The binder covered a mostly helical surface of a PqqD family protein, where a hydrophobic patch of valine, isoleucine, alanine and leucine lay among acidic side chains. It was an antibody Fv, and each mutant was built on and compared with the best design so far, the incumbent. Nothing was measured: all structures and effects on binding were computed.

Target sequence: MFMGYDIISKKPLKSPNLKIIDHIGTFYGTVNGEKLWEVDKVAWEILKMCDGEKTVDQIIWGVSKKFQIDMEEIKPIVLAVVDELKRIDFVDLLD

Starting design: VH: QVHLVQSGAEVKKPGASVKVSCKASGYTFNVYIAHWVRQAPGQRLEWMGWIFTGFSATRYSQKFQDRVTITRDTSASTAYMELSSLRSEDTAVYYCALRPVGRDGEKRLIWGQGTMVTVSS VL: DIVMTQSPDSLAVSLGERATINCKSSQNLLQEEQGKQLLAWYQQKPGQPPKLLFYWGSTRASGVPDRFSGSGSGTDFTLTISSLQAEDVAVYYCHQRDYSALTFGGGTKVEIK

Here is the predicted structure of the unmutated complex.
């Protein structure tokens, strides 16, 4: 019953099926071509860090530094974004 | 200056659904967390969940997770809360509350005016 | 989930007297990396949305009168009104911000005796 804390030591890896589409200056992600998901600057930065080597904790730190947002504020956001990226098959969570 | 305007009062029958909107205006391109909180008559504030408006990433209260869906429309600067399978005890004022992300000195929630939802047979 | 417990549920205080409201959390609210207590206090008057009084336990929000003070740490927090004014009649909520969930205490109704 944890709201994202189980994943902090996991290492997200972008799906090899993930495609990013630039449509008139707006970025979208898709893994099957049927559903497009708008990818804002925060989600895009998280995705760039999903290399299978960085832990979610390291991604939180990186996003905090990139956007100059306090760790306490950005941590729940990154956890929720990574959960959603996993749910829509944009990333896999590695041990 | 950010202003939140919620949709108008609703009267619903048990078993129906309600979708309340919360439009943010008076700012441009800030990233925020949009919370939904309700208050039944004479009762305490009760958190329902939030959405990160920069991506469709949500967190829900355990009590509501099976019945609530929080969404957003970035082009309309609007967050939505939909509560399904309504019961008489869902009669309450529903508030949205936004906190802009990235402001260390601004720890305030900006509250909407509230939306009264009445569930009666 | 963090449980926030307030006491008392109701408090009647004479004008000019001290009102003391207590809040206890089921978990330590100290965020160790930055040394901040992740607790806020809200005031809610009838027919209005809540108004922030304090965040990080004891940091005063702008426009909040000097007679209000927030104190405490860890799991035990206190809101004090040193000299109750008529305009302070309201319900007061403690609230935790950690993990982005807005967990509220049950509220303390403050009335004039």
């Amino acid at each position: 019953m944890f709201m994202g804390y189980d994943i902090i030591s996991k290492k997200p890896l972008k799906s090899p099926n993930l495609k990013i589409i630039d449509h008139i200056g707006t970025f979208y992600g898709t893994v099957n071509g049927e559903k497009l998901w708008e990818v804002d600057k925060v989600a895009w930065e998280i995705l760039k860090m999903c290399d299978g080597e960085k832990t979610v904790d390291q991604i939180i730190w990186g996003v905090s530094k990139k956007f100059q947002i306090d760790m306490e504020e950005i941590k729940p956001i990154v956890l929720a974004v990574v959960d959603e990226l996993k749910r829509i098959d944009f990333v896999d969570l590695l041990d | 200056q950010v202003h939140l305007v919620q949709s108008g009062a609703e009267v619903k029958k048990p078993g129906a659904s309600v979708k309340v909107s919360c439009k943010a205006s008076g700012y441009t391109f800030n990233v925020y967390i949009a919370h939904w909180v309700r208050q039944a008559p004479g009762q305490r504030l009760e958190w329902m969940g939030w959405i990160f408006t920069g991506f469709s990433a949500t967190r829900y209260s355990q009590k509501f997770q099976d019945r609530v869906t929080i969404t957003r429309d970035t082009s309309a600067s609007t967050a939505y809360m939909e509560l399904s399978s309504l019961r008489s005890e869902d009669t309450a004022v529903y508030y949205c509350a936004l906190r802009p992300v990235g402001r260390d000195g601004e720890k305030r929630l900006i509250w909407g005016q509230g939306t009264m939802v009445t569930v009666s047979s | 989930d963090i449980v926030m417990t307030q006491s008392p549920d109701s408090l009647a205080v004479s004008l000019g007297e001290r009102a003391t409201i207590n809040c206890k959390s089921s978990q330590n609210l100290l965020q160790e990396e930055q040394g901040k207590q992740l607790l806020a206090w809200y005031q809610q008057k009838p027919g209005q949305p809540p108004k922030l009084l304090f965040y990080w336990g004891s940091t005063r929000a702008s426009g909040v009168p000097d007679r209000f003070s927030g104190s405490g740490s860890g799991t035990d927090f206190t809101l004090t009104i040193s000299s109750l004014q008529a305009e302070d009649v309201a319900v007061y909520y403690c609230h935790q911000r950690d993990y982005s969930a807005l967990t509220f205490g049950g509220g303390t109704k403050v009335e004039i005796k």

Binder residues carry H: for the heavy chain or L: for the light chain, and target residues have no prefix. Numbering is sequential along each chain, not by an antibody scheme.

In the starting model, H:W50, H:F52, H:F55 and H:A57 of CDR-H2 covered the hydrophobic patch, while H:I33 and H:V101 met I77. Salt bridges joined H:R59 to D83, H:R99 to E73, L:R97 to E72, and H:K107 and L:K36 to D70.

With L:Y99V + L:S100L, predicted binding weakened. Both CDR-L3 residues had only grazed P76. The leucine now rested against it, and H:F55 gained I88, but the valine merely brushed E72 and P76. These contacts did not explain the decline.

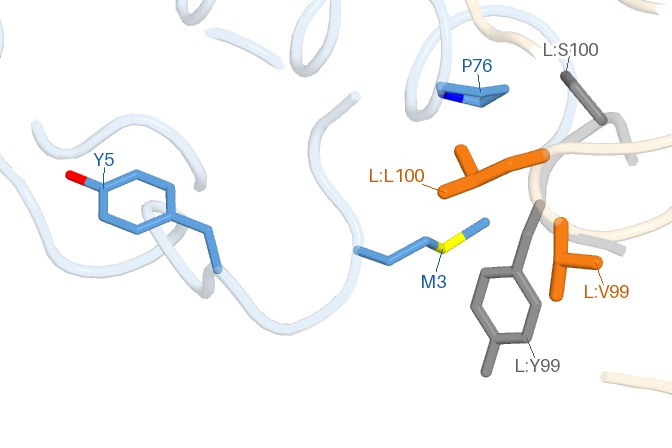
L:Y99V + L:S100L near M3, Y5 and P76, with old side chains gray, new ones orange and target residues blue. Each close-up shows one of several predicted models, with close polar atoms joined by dashes; the discussion ignores those that don't recur across predictions.

H:F55M + H:D104Y versus the incumbent: the predicted advantage went to the incumbent. The H:F55 ring had lain against E38, A43, V81, E84 and L85. Methionine kept the hydrophobic partners and added V39 but lost the glutamates, so a flexible chain may have filled the site less well. H:104 in CDR-H3 stayed off the target, while H:V31 gained D40 and H:V101 lost I69.

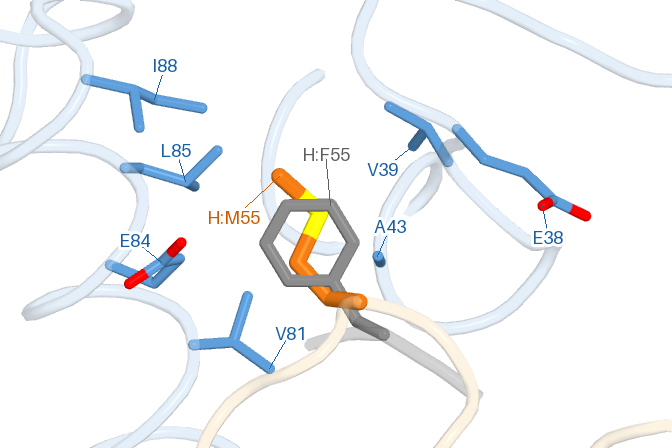
H:F55M among E38, V39, A43, V81, E84 and L85.

The modelled outcome of H:P100F + L:Y99W was a less stable complex. Tryptophan reached Y5 and L79, whereas phenylalanine in CDR-H3 only skimmed E73, as proline had. Losing proline's hold on the loop shape may have outweighed the added contact, but neither substitution was tried alone.

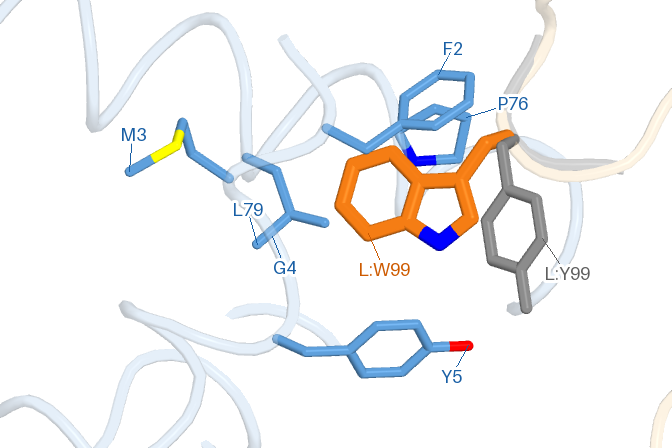
L:Y99W beside Y5, P76 and L79.

With H:F55L + H:R59Y, predicted binding weakened sharply, and the Fv could not be placed reliably on the target. The substitutions removed the ring over V81 and L85 and the charge that had paired with D83. Either loss could have undermined CDR-H2.

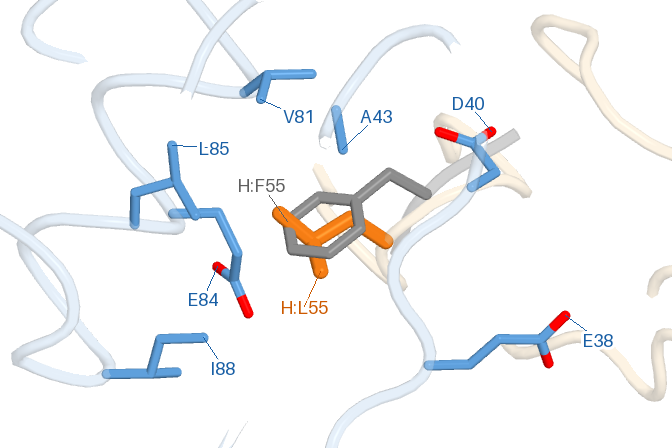
H:F55L with E38, A43, V81, E84 and L85.

H:F52L + H:V101L + H:D104S + L:Q34Y versus the incumbent: a large computed advantage to the incumbent. No dependable binding geometry emerged. H:F52 had covered V42, I77 and V81, and H:V101 had met I69 and I77, so the leucines may have spoiled the fit around I77 despite being hydrophobic. The other positions had made little or no contact.

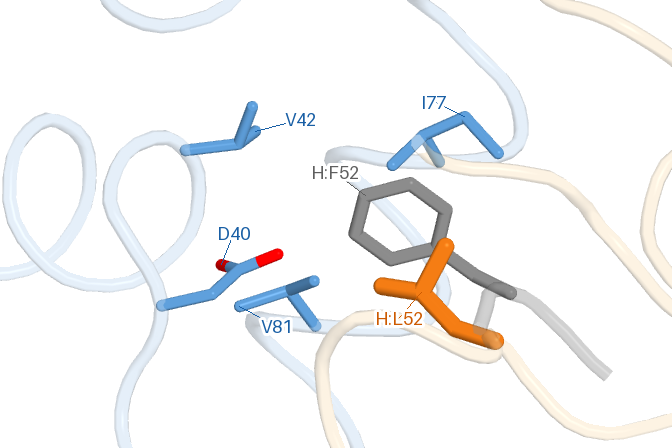
H:F52L with D40, V42, I77 and V81.

H:F55N + H:T58I + H:R99N + L:L38H was predicted to destabilize the complex greatly, leaving its arrangement uncertain. H:T58 and L:L38 had been marginal neighbours of A80 and E72, respectively. The likelier causes were the small, neutral asparagines, which could replace neither the ring on the hydrophobic patch nor the charge facing E73.

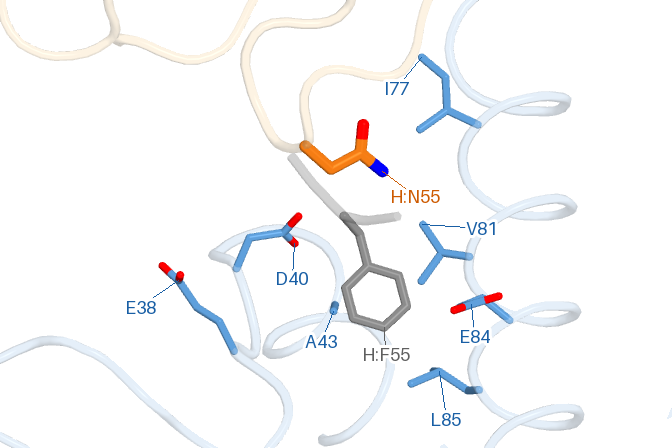
H:F55N near E38, A43, V81, E84 and L85.

With H:V101G + L:L38K, modelled binding weakened. Glycine gave up the CDR-H3 contact with I69 and I77, and the CDR-L1 lysine found no lasting partner. Although L:Y99 gained E72, the bridge from H:R99 to E73 disappeared, and H:E106 and L:E33 approached E73 and D70, respectively. Lost packing and repulsion between acids were both plausible costs.

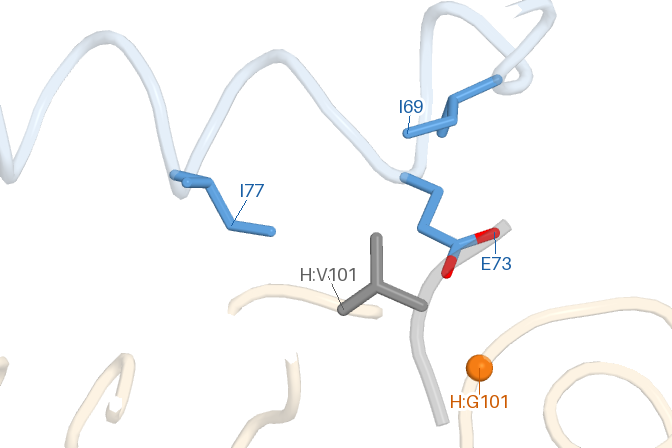
H:V101G beside I69, E73 and I77.

H:R103D + H:D104S versus the incumbent: the predicted advantage went to the mutant, and both substitutions were carried forward. Neither CDR-H3 residue had held a steady contact, and afterwards only the new aspartate grazed E73. Elsewhere, L:Y99 settled against E72 and E73, while H:V101 lost I69. Direct contacts did not explain the gain, which may have come from a shift in the loop.

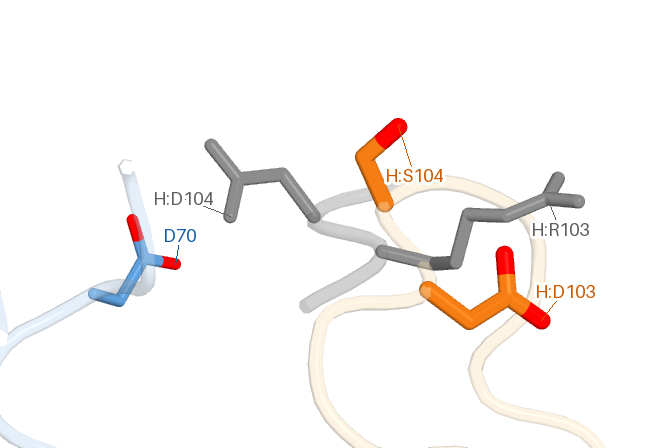
H:R103D + H:D104S shown with D70.

The computed outcome of H:R99N + L:Q31H was a destabilized complex. Histidine in CDR-L1 lay against E72 as glutamine had, but asparagine lost the salt bridge to E73 and had no steady contact of its own. H:V101 gained I69 and E73, while H:F52 lost D40. The missing charge pair seemed the likeliest cost.

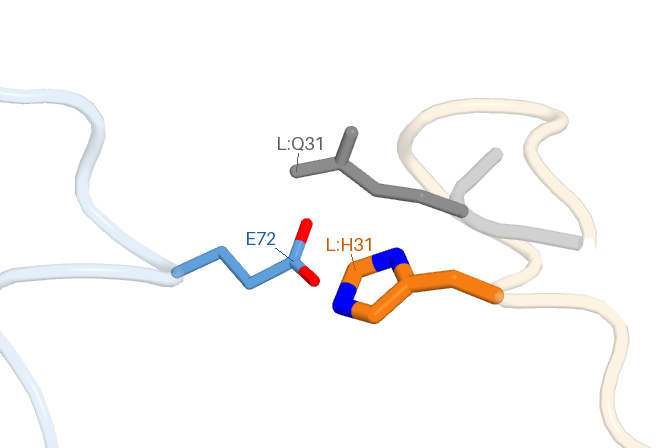
L:Q31H next to E72.

With H:V31L + H:F52Y + H:K107N + L:Q34R, predicted binding improved, and this mutant became the incumbent. The longer leucine in CDR-H1 reached K41. Tyrosine kept a ring against D40, V42 and I77, lost V81 and added a hydrogen bond to D40. Arginine in CDR-L1 turned a hydrogen bond with D70 into a salt bridge.

Together, these gains apparently outweighed L:E33 moving close to D70 and the loss of the H:K107 salt bridge, which by then had shifted to E73. Hydrogen-bond donors suited this acidic rim, but no single substitution could be credited.

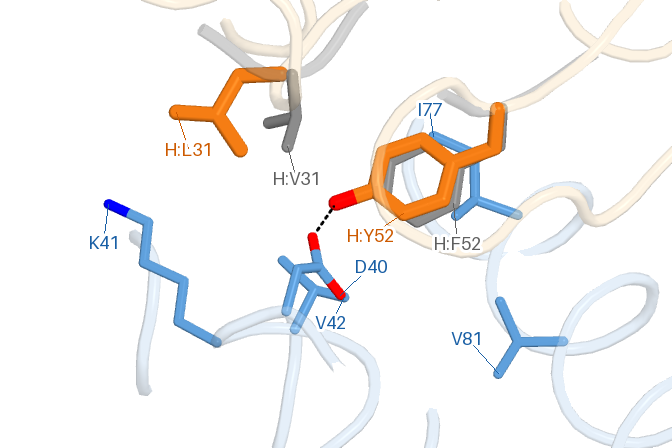
H:F52Y + H:V31L with D40, K41, V42, I77 and V81.

H:A57I + H:R99S + H:G102D + L:R34Y versus the incumbent: the prediction heavily favored the incumbent. The mutant had no trustworthy placement. It lacked the arginines that had paired with E73 and D70, and it put an acid where the H:G102 backbone had hydrogen-bonded to E73. Isoleucine may also have crowded A80 and V81.

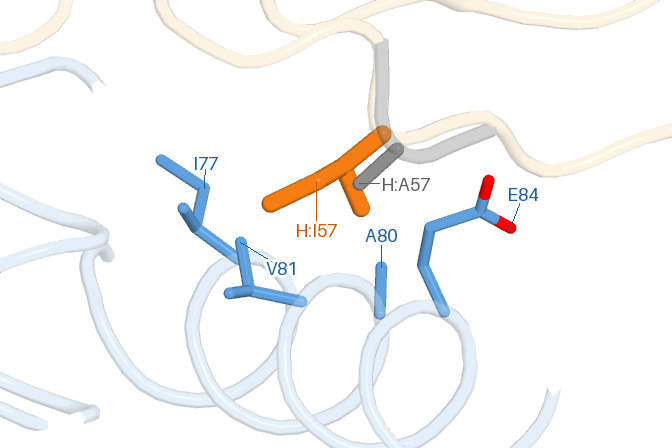
H:A57I laid onto the earlier design's pose, with I77, A80, V81 and E84.

L:Y99G + L:S100L left the predicted stability of the complex about unchanged, so the incumbent stayed. Glycine surrendered most of the tyrosine's contact with E72, E73 and P76, while leucine lay against P76 and I77. L:R97 also bridged to E72, H:R99 pressed against E73 and H:V101 regained I69. Gains and losses appeared to cancel.

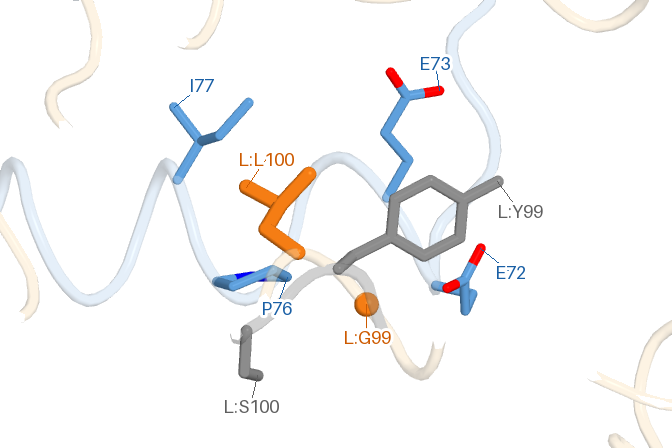
L:Y99G + L:S100L near E72, E73, P76 and I77.

With H:Y52D + H:F55N + H:R99M + L:R34G, expected binding fell steeply, and the model settled on no reliable arrangement. Small polar residues replaced the rings on the hydrophobic patch, including an acid at the position facing D40. The arginines serving E73 and D70 were gone too, so both packing and charge pairing probably suffered.

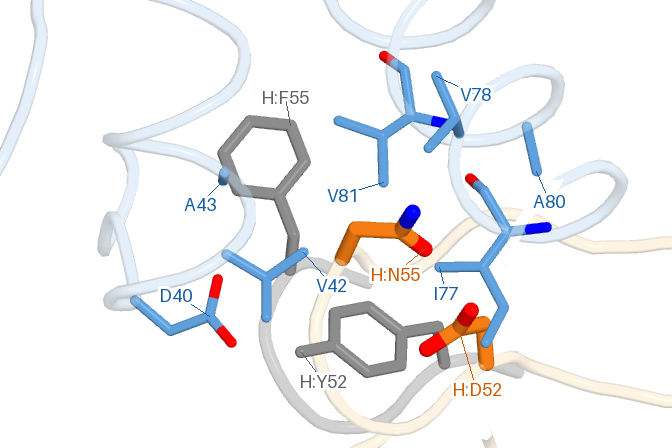
H:F55N + H:Y52D laid onto the earlier design's pose, with D40, V42, A43, I77 and V81.

H:W50V + L:L38R versus the incumbent: a wide predicted margin for the incumbent. The mutant's position on the target was unresolved. Valine was probably too small to cover P76 and A80 as tryptophan had, although arginine, at a site that had only brushed E72, could also have contributed.

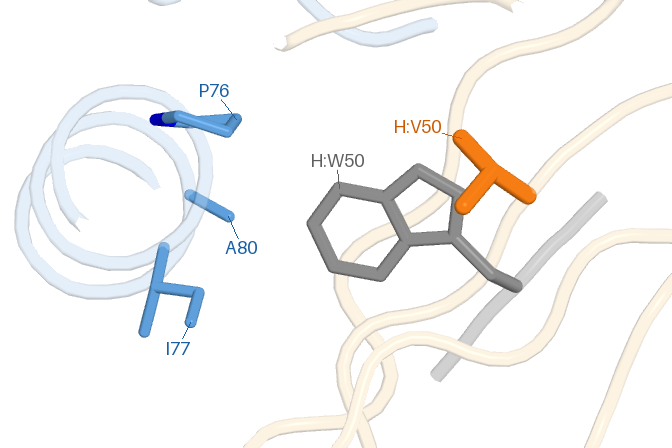
H:W50V beside P76, I77 and A80.

The modelled outcome of L:R34Y + L:Y99G was a less stable complex. The new tyrosine touched and hydrogen-bonded to D70 but could not form a salt bridge, and glycine again kept only faint contact with E72 and P76. Since L:Y99G had been tolerated alongside L:S100L, the decline could have reflected the lost charge, the absence of that leucine, or both.

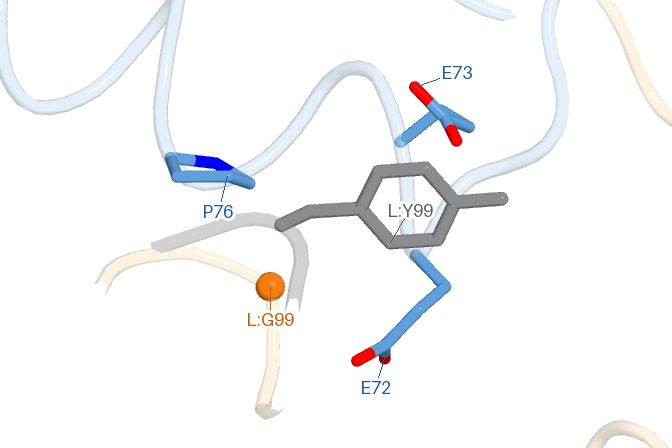
L:Y99G with E72, E73 and P76.

With H:I33L + H:A57T + L:R34K + L:Y99T, computed binding weakened greatly. Leucine still met I77, lysine still bridged to D70, and H:T57 added E84 to A80 and V81. However, L:T99 came away from the target, H:Y52 lost V42 and H:R99 lost its bridge to E73. L:S100 gaining P76 and L:E33 leaving D70 evidently did not compensate. The branched threonine may have nudged CDR-H2, though its effect was not isolated.

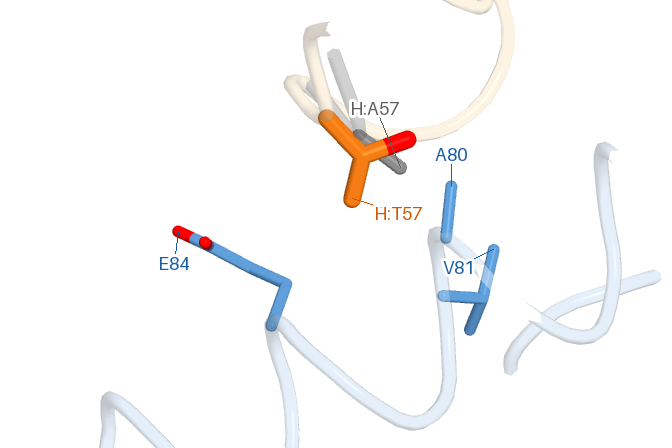
H:A57T next to A80, V81 and E84.

H:A57L + H:P100N versus the incumbent: a large predicted advantage to the incumbent. No credible complex was obtained. Alanine had sat against A80 and V81, where leucine may not have fitted. H:P100 had hardly reached E73, so any cost there more likely came through the shape of CDR-H3.

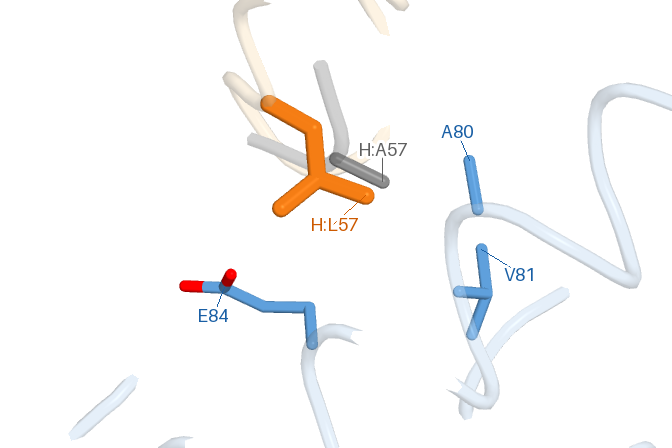
H:A57L with A80, V81 and E84.

The best design overall carried H:V31L + H:F52Y + H:R103D + H:D104S + H:K107N + L:Q34R. It was predicted to bind better than the start, and its interface was modelled with confidence.

Final design: VH: QVHLVQSGAEVKKPGASVKVSCKASGYTFNLYIAHWVRQAPGQRLEWMGWIYTGFSATRYSQKFQDRVTITRDTSASTAYMELSSLRSEDTAVYYCALRPVGDSGENRLIWGQGTMVTVSS VL: DIVMTQSPDSLAVSLGERATINCKSSQNLLQEERGKQLLAWYQQKPGQPPKLLFYWGSTRASGVPDRFSGSGSGTDFTLTISSLQAEDVAVYYCHQRDYSALTFGGGTKVEIK

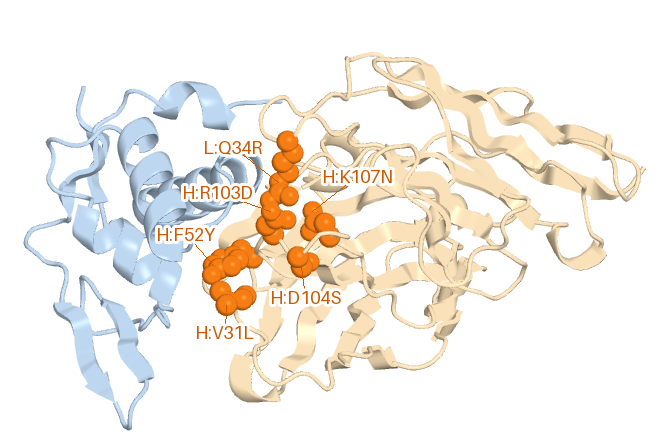
The whole final complex, with the target pale blue, the binder pale orange and side chains that differ from the start as orange spheres.

On the hydrophobic patch, the predictions favored an aromatic CDR-H2: tryptophan at H:50 over P76 and A80, tyrosine at H:52 bonding to D40, and phenylalanine at H:55 against A43, V81 and L85. They favored a small alanine at H:57, and aliphatic residues at H:31 for K41 and at H:33 and H:101 for I77. Along the acidic rim, the preferred design had arginines at H:59, H:99 and L:34 facing D83, E73 and D70, respectively, with glycine at H:102 offering its backbone to E73. Near P76, tyrosine at L:99 did about as well as glycine there combined with leucine at L:100.

The predictions argued against replacing the CDR-H2 rings with nonaromatic residues, enlarging H:57, replacing H:P100 or breaking the bridge from H:R99 to E73. Positive charge seemed useful only with a well-placed partner, since mutants adding it at L:38 fared worse and those removing it at H:103 and H:107 fared better. Every mutant combined substitutions, so these preferences remained inferences, best supported at H:55, H:57 and H:99, where different replacements pointed the same way.